# Nanobody changes at the interface with a FeoA-like domain

The target is a bacterial ferrous iron transporter FeoA-like domain-containing protein.

Target sequence: MMPLSMANQGEPNIIKKVGGKDDVRSFLEKLGFVVGGTVTVISETNGNLIVNVKDSRVAIGKEMANKIMV

Starting nanobody, numbered sequentially like the target: QVQLQESGGGLVQAGGSLRLSCAASGRTSSTYFMGWFRQAPGKEREFVAAVSRSGGSTYYADSVKGRFTISRDNAKNTVFLQMNSLKPEDTAVYYCAGGILFPLGGGDDFVAYWGKGTQVTVSS

Here is the predicted structure of the unmutated complex.
Amino acid sequence: MMPLSMANQGEPNIIKKVGGKDDVRSFLEKLGFVVGGTVTVISETNGNLIVNVKDSRVAIGKEMANKIMV
Amino acid sequence: QVQLQESGGGLVQAGGSLRLSCAASGRTSSTYFMGWFRQAPGKEREFVAAVSRSGGSTYYADSVKGRFTISRDNAKNTVFLQMNSLKPEDTAVYYCAGGILFPLGGGDDFVAYWGKGTQVTVSS
């Protein structure tokens, strides 16, 4: 299990855990960041990621990416 | 608990420039990303540009690259969109947006906070 920030670009990963406070976790889970869901890192700049989740491209900050375990 | 207030919209001739501002207030720690969407009449709202809190990561829609520049003043909790070489197809209501995530295309559901919008009209 590793944080999303350490995942190889272009490789789909299955989300194993979503950390964070309850309201943040609930928001992320509503959007598809759920255990068993798939996320792919597209690119990284200064620790900030572009990811693909549920066919959407999303920018995620480095602090939040470290709370998503794959 | 974040309020976003846009300003700087207006009427401008093609080839002209405008600078939009968006001031954030409230729990500004929740606006790690800030940016802009726009909606033209009869079209879906589309991503325009976004910037991270540090300013080190900027993102642009292909249709505005090279013409628009996003920047951020964290001391004032304000994001700016400098729009140069404006075209009639840039006519839209421009919405400030913010959150701990930022959608870069599609997916309005990922936006946590929206402003009320400011009209930009580019005449030929």

All structures and binding outcomes described here come from computational prediction, not measurement.

## CDR1, CDR2 and the region around target N48

The first mutant carries G56T in CDR2, and the modelled interface is about as good as in the starting design, which remains the reference. Glycine and threonine both hydrogen-bond to target N46 through their backbone, so the added side chain probably has little to contribute.

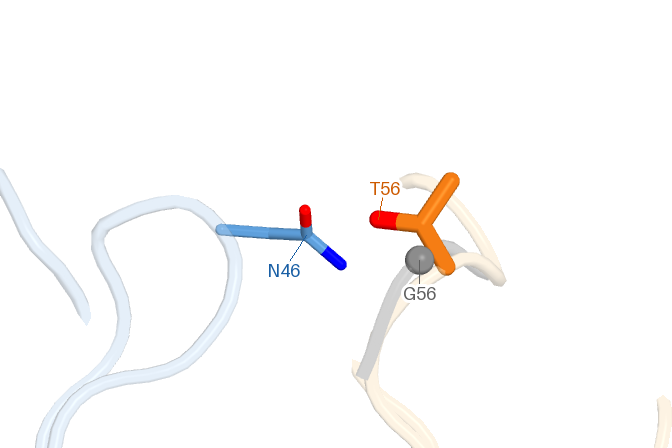
G56T beside target N46, with the old side chain in gray, the new one in orange and target residues in blue. Throughout, dashed lines are the polar contacts of just the one model drawn; the description keeps to bonds found in a majority of the models.

Combining F33Y, S57G and L101F also leaves the modelled interface level, and none is retained. Binder Y33 adds hydrogen bonds to target N48 and the backbone of I60 and G61, while F101 in CDR3 extends its hydrophobic contacts to target L28 and L31. However, G57 gives up serine's hydrogen bonds to target T45 and N48, and binder Y32 and F110 lose some packing. Gains and losses may cancel.

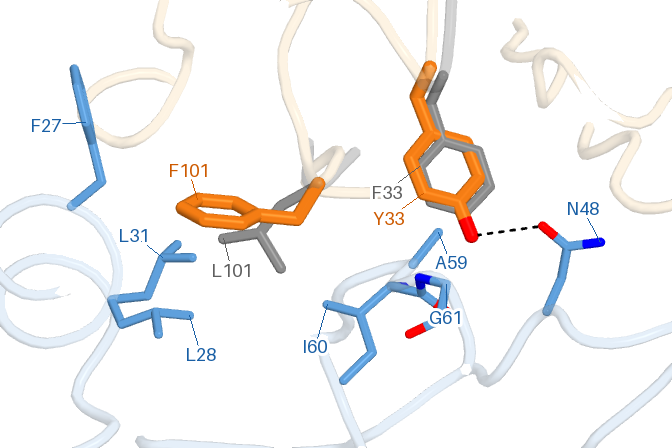
L101F and F33Y with target F27, L28, L31, N48 and A59 to G61.

Y32L in CDR1 makes no appreciable difference to the modelled interface and is set aside. The tyrosine hydrogen-bonds to target N48 and rests against N48 and G61, whereas leucine makes no lasting contact. New backbone hydrogen bonds, from binder S54 to target N48 and binder G55 to target N46, may compensate.

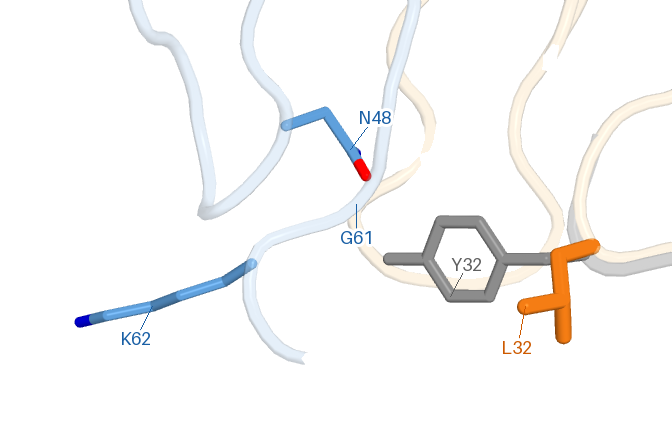
Y32L near target N48, G61 and K62.

## The hydrophobic face and the strand edge

With S57L, L101F and F102M, the modelled interface deteriorates sharply. In the reference, binder S57 makes polar contacts, L101 lies against target F27, V58 and I60, and F102 pairs its backbone with target A59. The mutant cannot be placed reliably. Since F101 was tolerated in an earlier combination, suspicion falls more on the other changes.

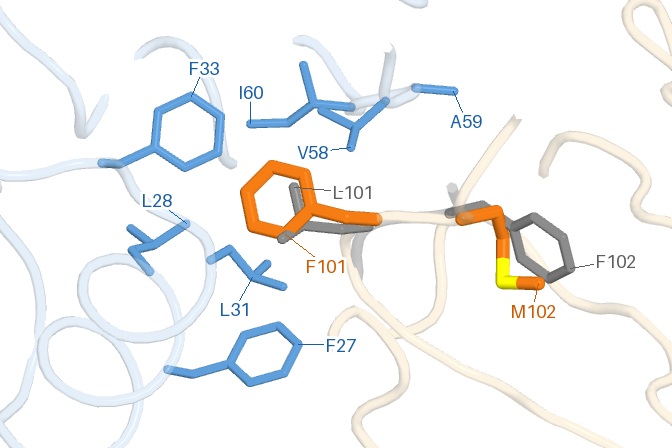
L101F and F102M with target F27, L28, L31 and V58 to I60.

The next mutant combines F33P, I100V and G107S, and again the modelled interface deteriorates greatly. No dependable binding position emerges. Proline removes the binder ring that covers target N48 and A59 to G61, and valine shortens the side chain that reaches target V24 and M64. Binder G107 has no steady contact to lose, but the effects cannot be separated.

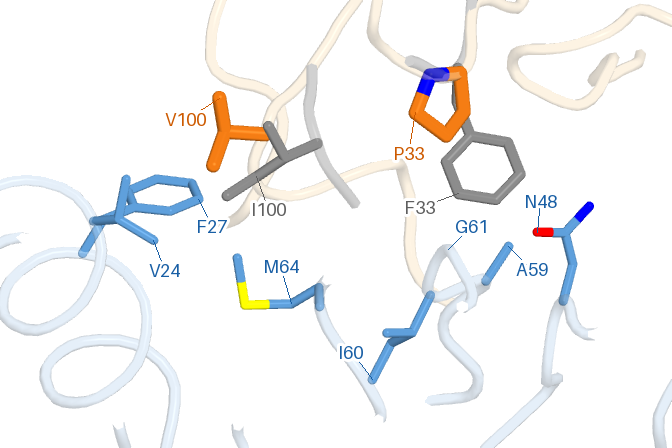
F33P and I100V overlaid on the reference pose, with target V24, N48, A59 to G61 and M64.

S57D leaves the modelled interface essentially unchanged and is not kept. Serine hydrogen-bonds to target N48 and the backbone of T45. Aspartate keeps a bond to N48, adds one to N46 and leans against T45, apparently an even exchange at this polar site.

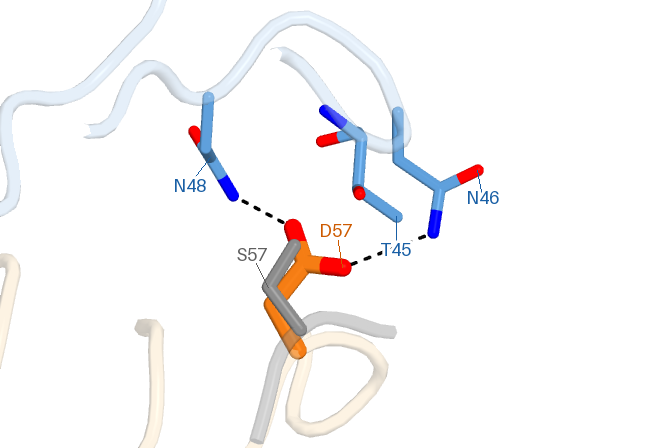
S57D with target T45, N46 and N48.

On its own, L104G in CDR3 causes a large deterioration of the modelled interface, and the binder's placement becomes uncertain. The leucine sits against target I50 and A59 while its backbone hydrogen-bonds to that of target R57. Glycine could still form this bond, so the likely costs are lost hydrophobic cover and a more flexible loop.

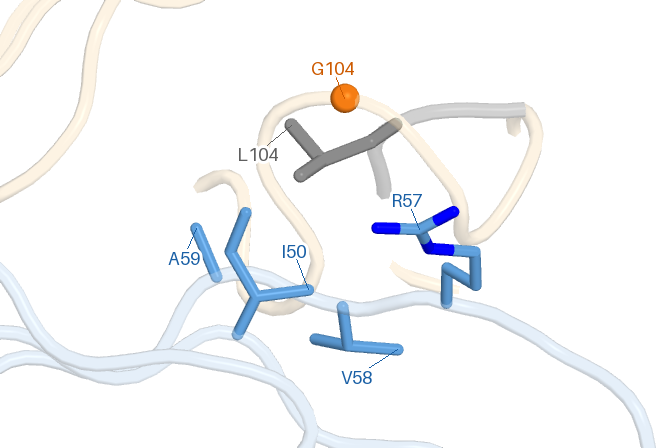
L104G overlaid on the reference pose, with target I50 and R57 to A59.

## Side chains flanking target N48

With S57T, the modelled interface improves, and this mutant becomes the reference. Threonine keeps the hydrogen bond to target N48 and trades the bond to the T45 backbone for packing against that residue. Aspartate also touched T45 without benefit, so the advantage may lie in threonine's compact, uncharged pairing of a hydroxyl and a methyl group.

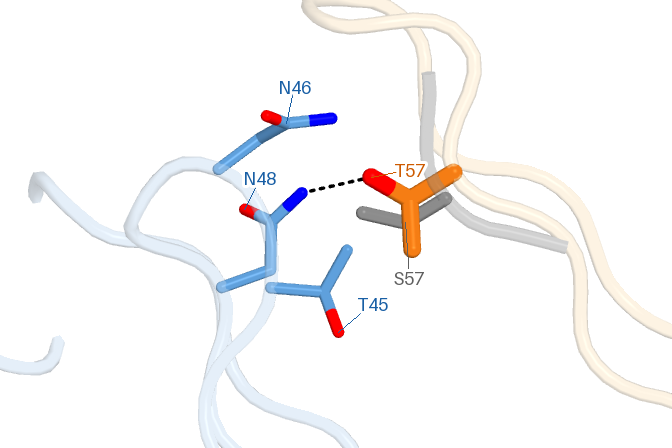
S57T with target T45, N46 and N48.

F33N makes the modelled interface deteriorate severely, leaving no trustworthy pose. Binder F33 spreads across target N48, A59, I60 and G61. A small polar amide probably cannot replace that broad, flat surface, which tyrosine preserved in the earlier mutant.

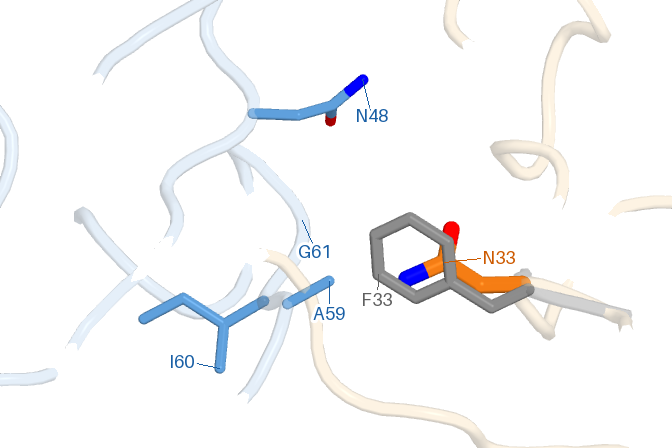
F33N overlaid on the reference pose, with target N48 and A59 to G61.

For F33L, R53W and P103A together, the deterioration of the modelled interface is also large, and the docking is unresolved. Binder R53 has no steady target contact, and P103 only grazes target R57 and V58. Losing the aromatic ring at binder position 33 is a plausible cause, although tryptophan's bulk or the loss of proline's rigidity could contribute.

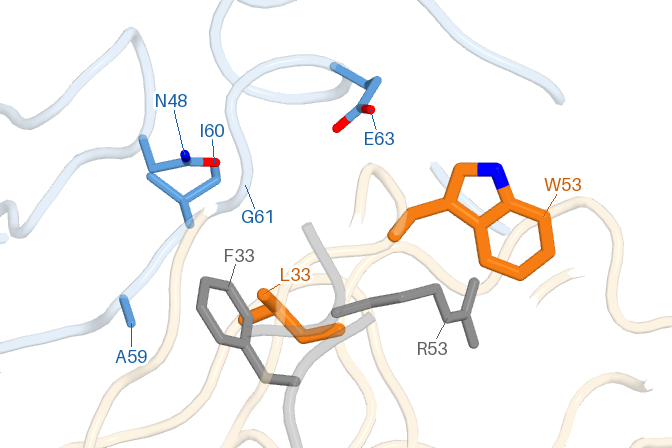
F33L and R53W with target N48, A59 to G61 and E63.

## CDR3 along target S56 to A59

L104I, G107N and D109S, all in CDR3, together improve the modelled interface and join T57 in a new reference. Binder I104 keeps the contact with target I50 and the backbone bond to R57, and its side chain now lies against R57 instead of A59. N107 hydrogen-bonds to target S56, which glycine only brushed. S109 removes a charge near hydrophobic target F27 and L31. Binder G105 also gains a backbone bond with target R57, suggesting closer pairing with the strand, though no single change can be credited.

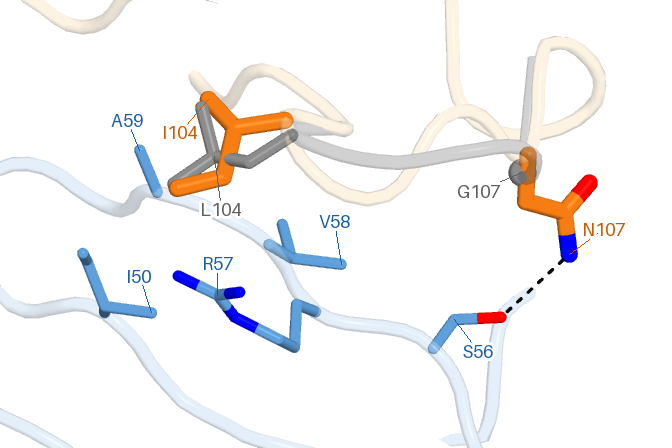
L104I and G107N with target I50 and S56 to A59.

When S109L is added, the modelled interface deteriorates markedly and the pose becomes unreliable. Binder S109 makes only glancing contact with target L31, so lost contacts do not explain the result. Leucine may crowd the loop or alter its shape.

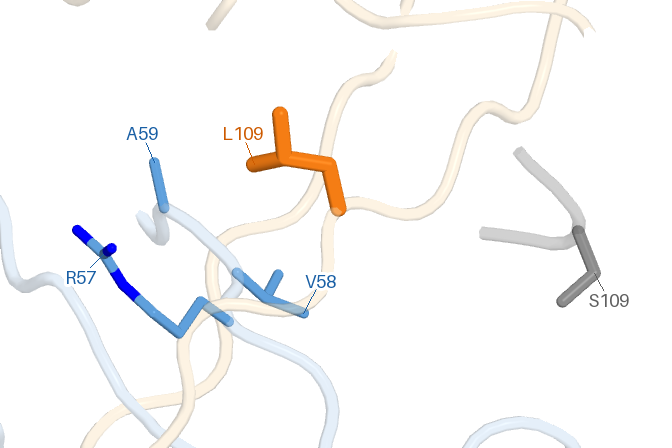
S109L overlaid on the reference pose, with target R57, V58 and A59.

F102M likewise brings a large deterioration of the modelled interface. The backbone bond to target A59 survives, and binder L101 even gains contact with target L28, while binder N107 now bonds to target S56 through its backbone instead of its side chain. These small shifts hardly account for the size of the loss. The phenylalanine ring may help hold CDR3 in shape.

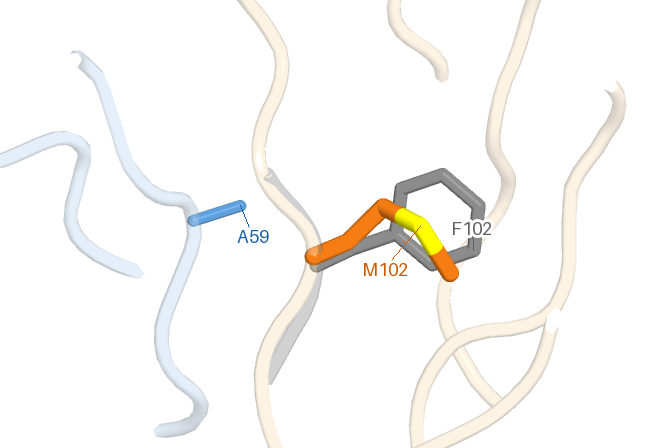
F102M beside target A59.

The modelled interface of the mutant with F33Y, I100L and P103E deteriorates substantially. Each new binder residue finds a partner: Y33 hydrogen-bonds to target N48 and the I60 backbone, L100 meets target M64, and E103 bonds to target S56. Yet the bonds from binder G105 to target R57 and binder N107 to target S56 disappear, as does binder T57's packing with target T45. Replacing the proline may rearrange CDR3, but this is not isolated.

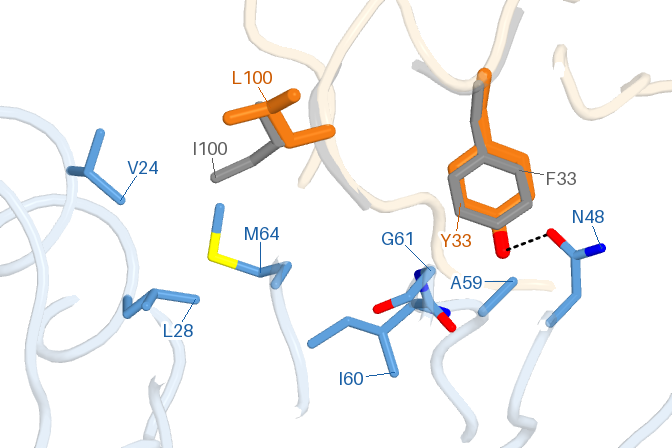
F33Y and I100L with target V24, L28, N48, A59 to G61 and M64.

With F102D, G105R and N107Y, the modelled interface deteriorates heavily and the binder has no settled position. In the reference, these residues hydrogen-bond to target A59, R57 and S56, respectively. The changes remove the ring at 102, put a long positive side chain near target R57 and replace a small amide with a bulky ring. Any of these could disturb the pairing.

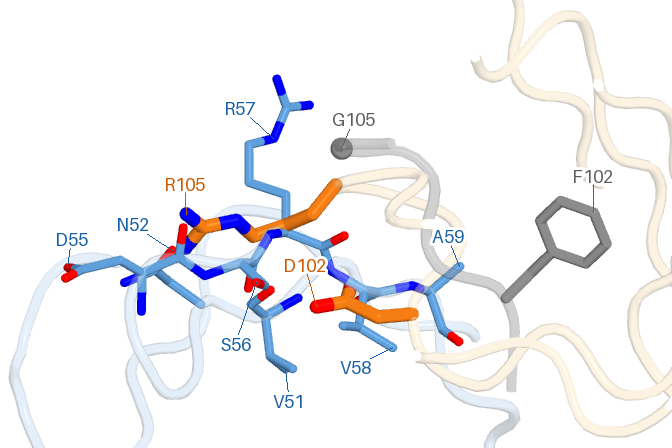
F102D and G105R overlaid on the reference pose, with target N52 and D55 to A59.

## Contacts around target I50, A59 and S56

Y32F, F33R and Y59N together make the modelled interface deteriorate steeply, with no credible pose. Binder position 32 loses the hydroxyl available to bond with target N48, position 33 exchanges its ring for a charge, and position 59 loses the ring lying over target I50 and A59. Because Y32L was tolerated, the latter two changes are likelier causes.

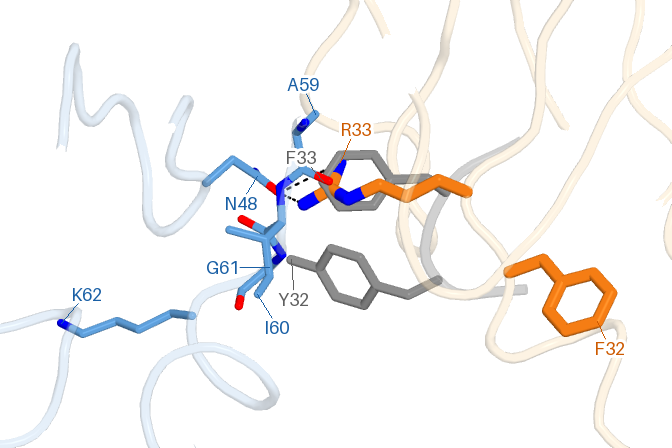
F33R and Y32F with target N48 and A59 to K62.

The modelled interface deteriorates with Y59L, S109A and A112Q, clearly but less drastically. Binder L59 still reaches target I50 but no longer A59. Binder A109 skims target L31 and Q112 contacts target F27, much as their predecessors do. Binder G56 and T57 gain hydrogen bonds to target N46 and T45, but binder N107 loses its bond to target S56. That loss and the reduced cover at position 59 may outweigh the gains.

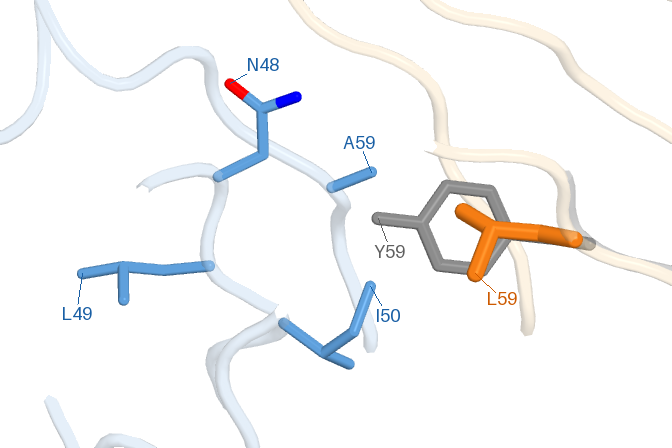
Y59L with target N48 to I50 and A59.

T57E, Y59S and F102L produce a major deterioration of the modelled interface, and the binding position is indeterminate. Glutamate puts a longer, charged side chain where binder T57 meets target T45 and N48, serine is probably too short to cover target I50 and A59, and leucine removes the ring at 102. Their individual shares are unknown.

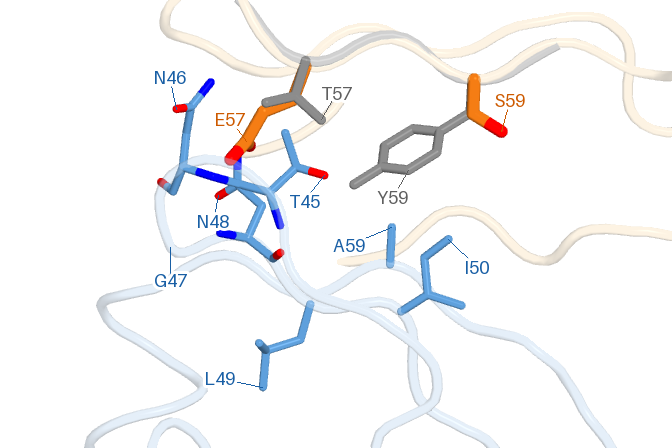
T57E and Y59S overlaid on the reference pose, with target T45 to I50 and A59.

With N107S alone, the modelled interface deteriorates strongly. Asparagine's side-chain hydrogen bond to target S56 gives way to one from the binder backbone. Several other weaker mutants also lose this side-chain bond, suggesting that the amide helps secure this version of CDR3, although earlier references dock with glycine here.

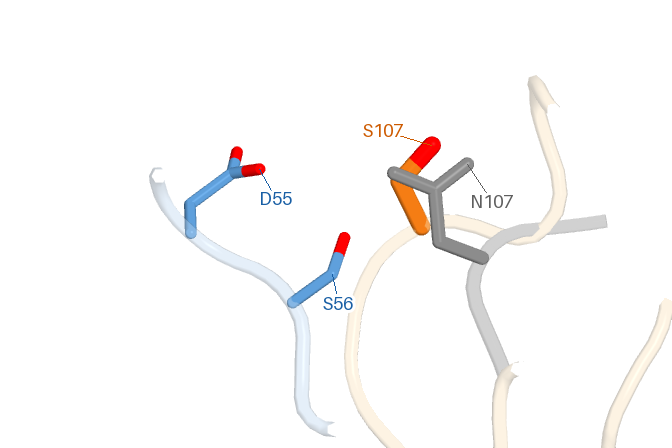
N107S with target D55 and S56.

## What the target wants from a binder

The best design carries S57T, L104I, G107N and D109S. Its modelled interface is far better than that of the start, though the prediction is only moderately confident.

Final sequence: QVQLQESGGGLVQAGGSLRLSCAASGRTSSTYFMGWFRQAPGKEREFVAAVSRSGGTTYYADSVKGRFTISRDNAKNTVFLQMNSLKPEDTAVYYCAGGILFPIGGNDSFVAYWGKGTQVTVSS

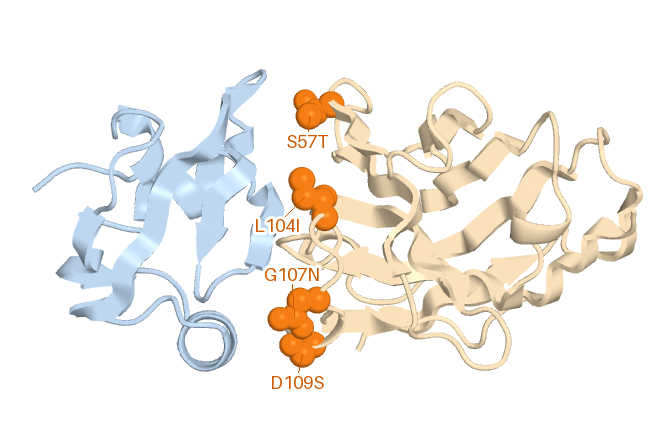
The final complex, with the target in pale blue, the binder in pale orange and side chains that differ from the start as orange spheres.

The predictions favor a CDR3 that pairs with the target's strand edge, through backbone bonds from binder F102 to target A59 and from binder I104 and G105 to target R57. They favor phenylalanine at binder position 102, a branched hydrophobic residue at 104 against target I50, and asparagine at 107 for target S56. Binder L101, F110 and A112 cover the hydrophobic face formed by target F27, L31, V53, V58 and I60, although no mutant tests F110.

Around target N48, the predictions favor an aromatic ring at binder position 33 and threonine at 57, with tyrosine retained at 59 over target I50 and A59. Binder positions 32 and 56 appear more tolerant.

The clearest changes to avoid are those predicted to be harmful on their own: F33N, F102M, glycine at 104, N107S and S109L. Replacing binder Y59 or P103 is also suspect, but only on evidence from combined changes. Extra contacts are not enough to improve the modelled interface, particularly when existing CDR3 hydrogen bonds are lost in exchange.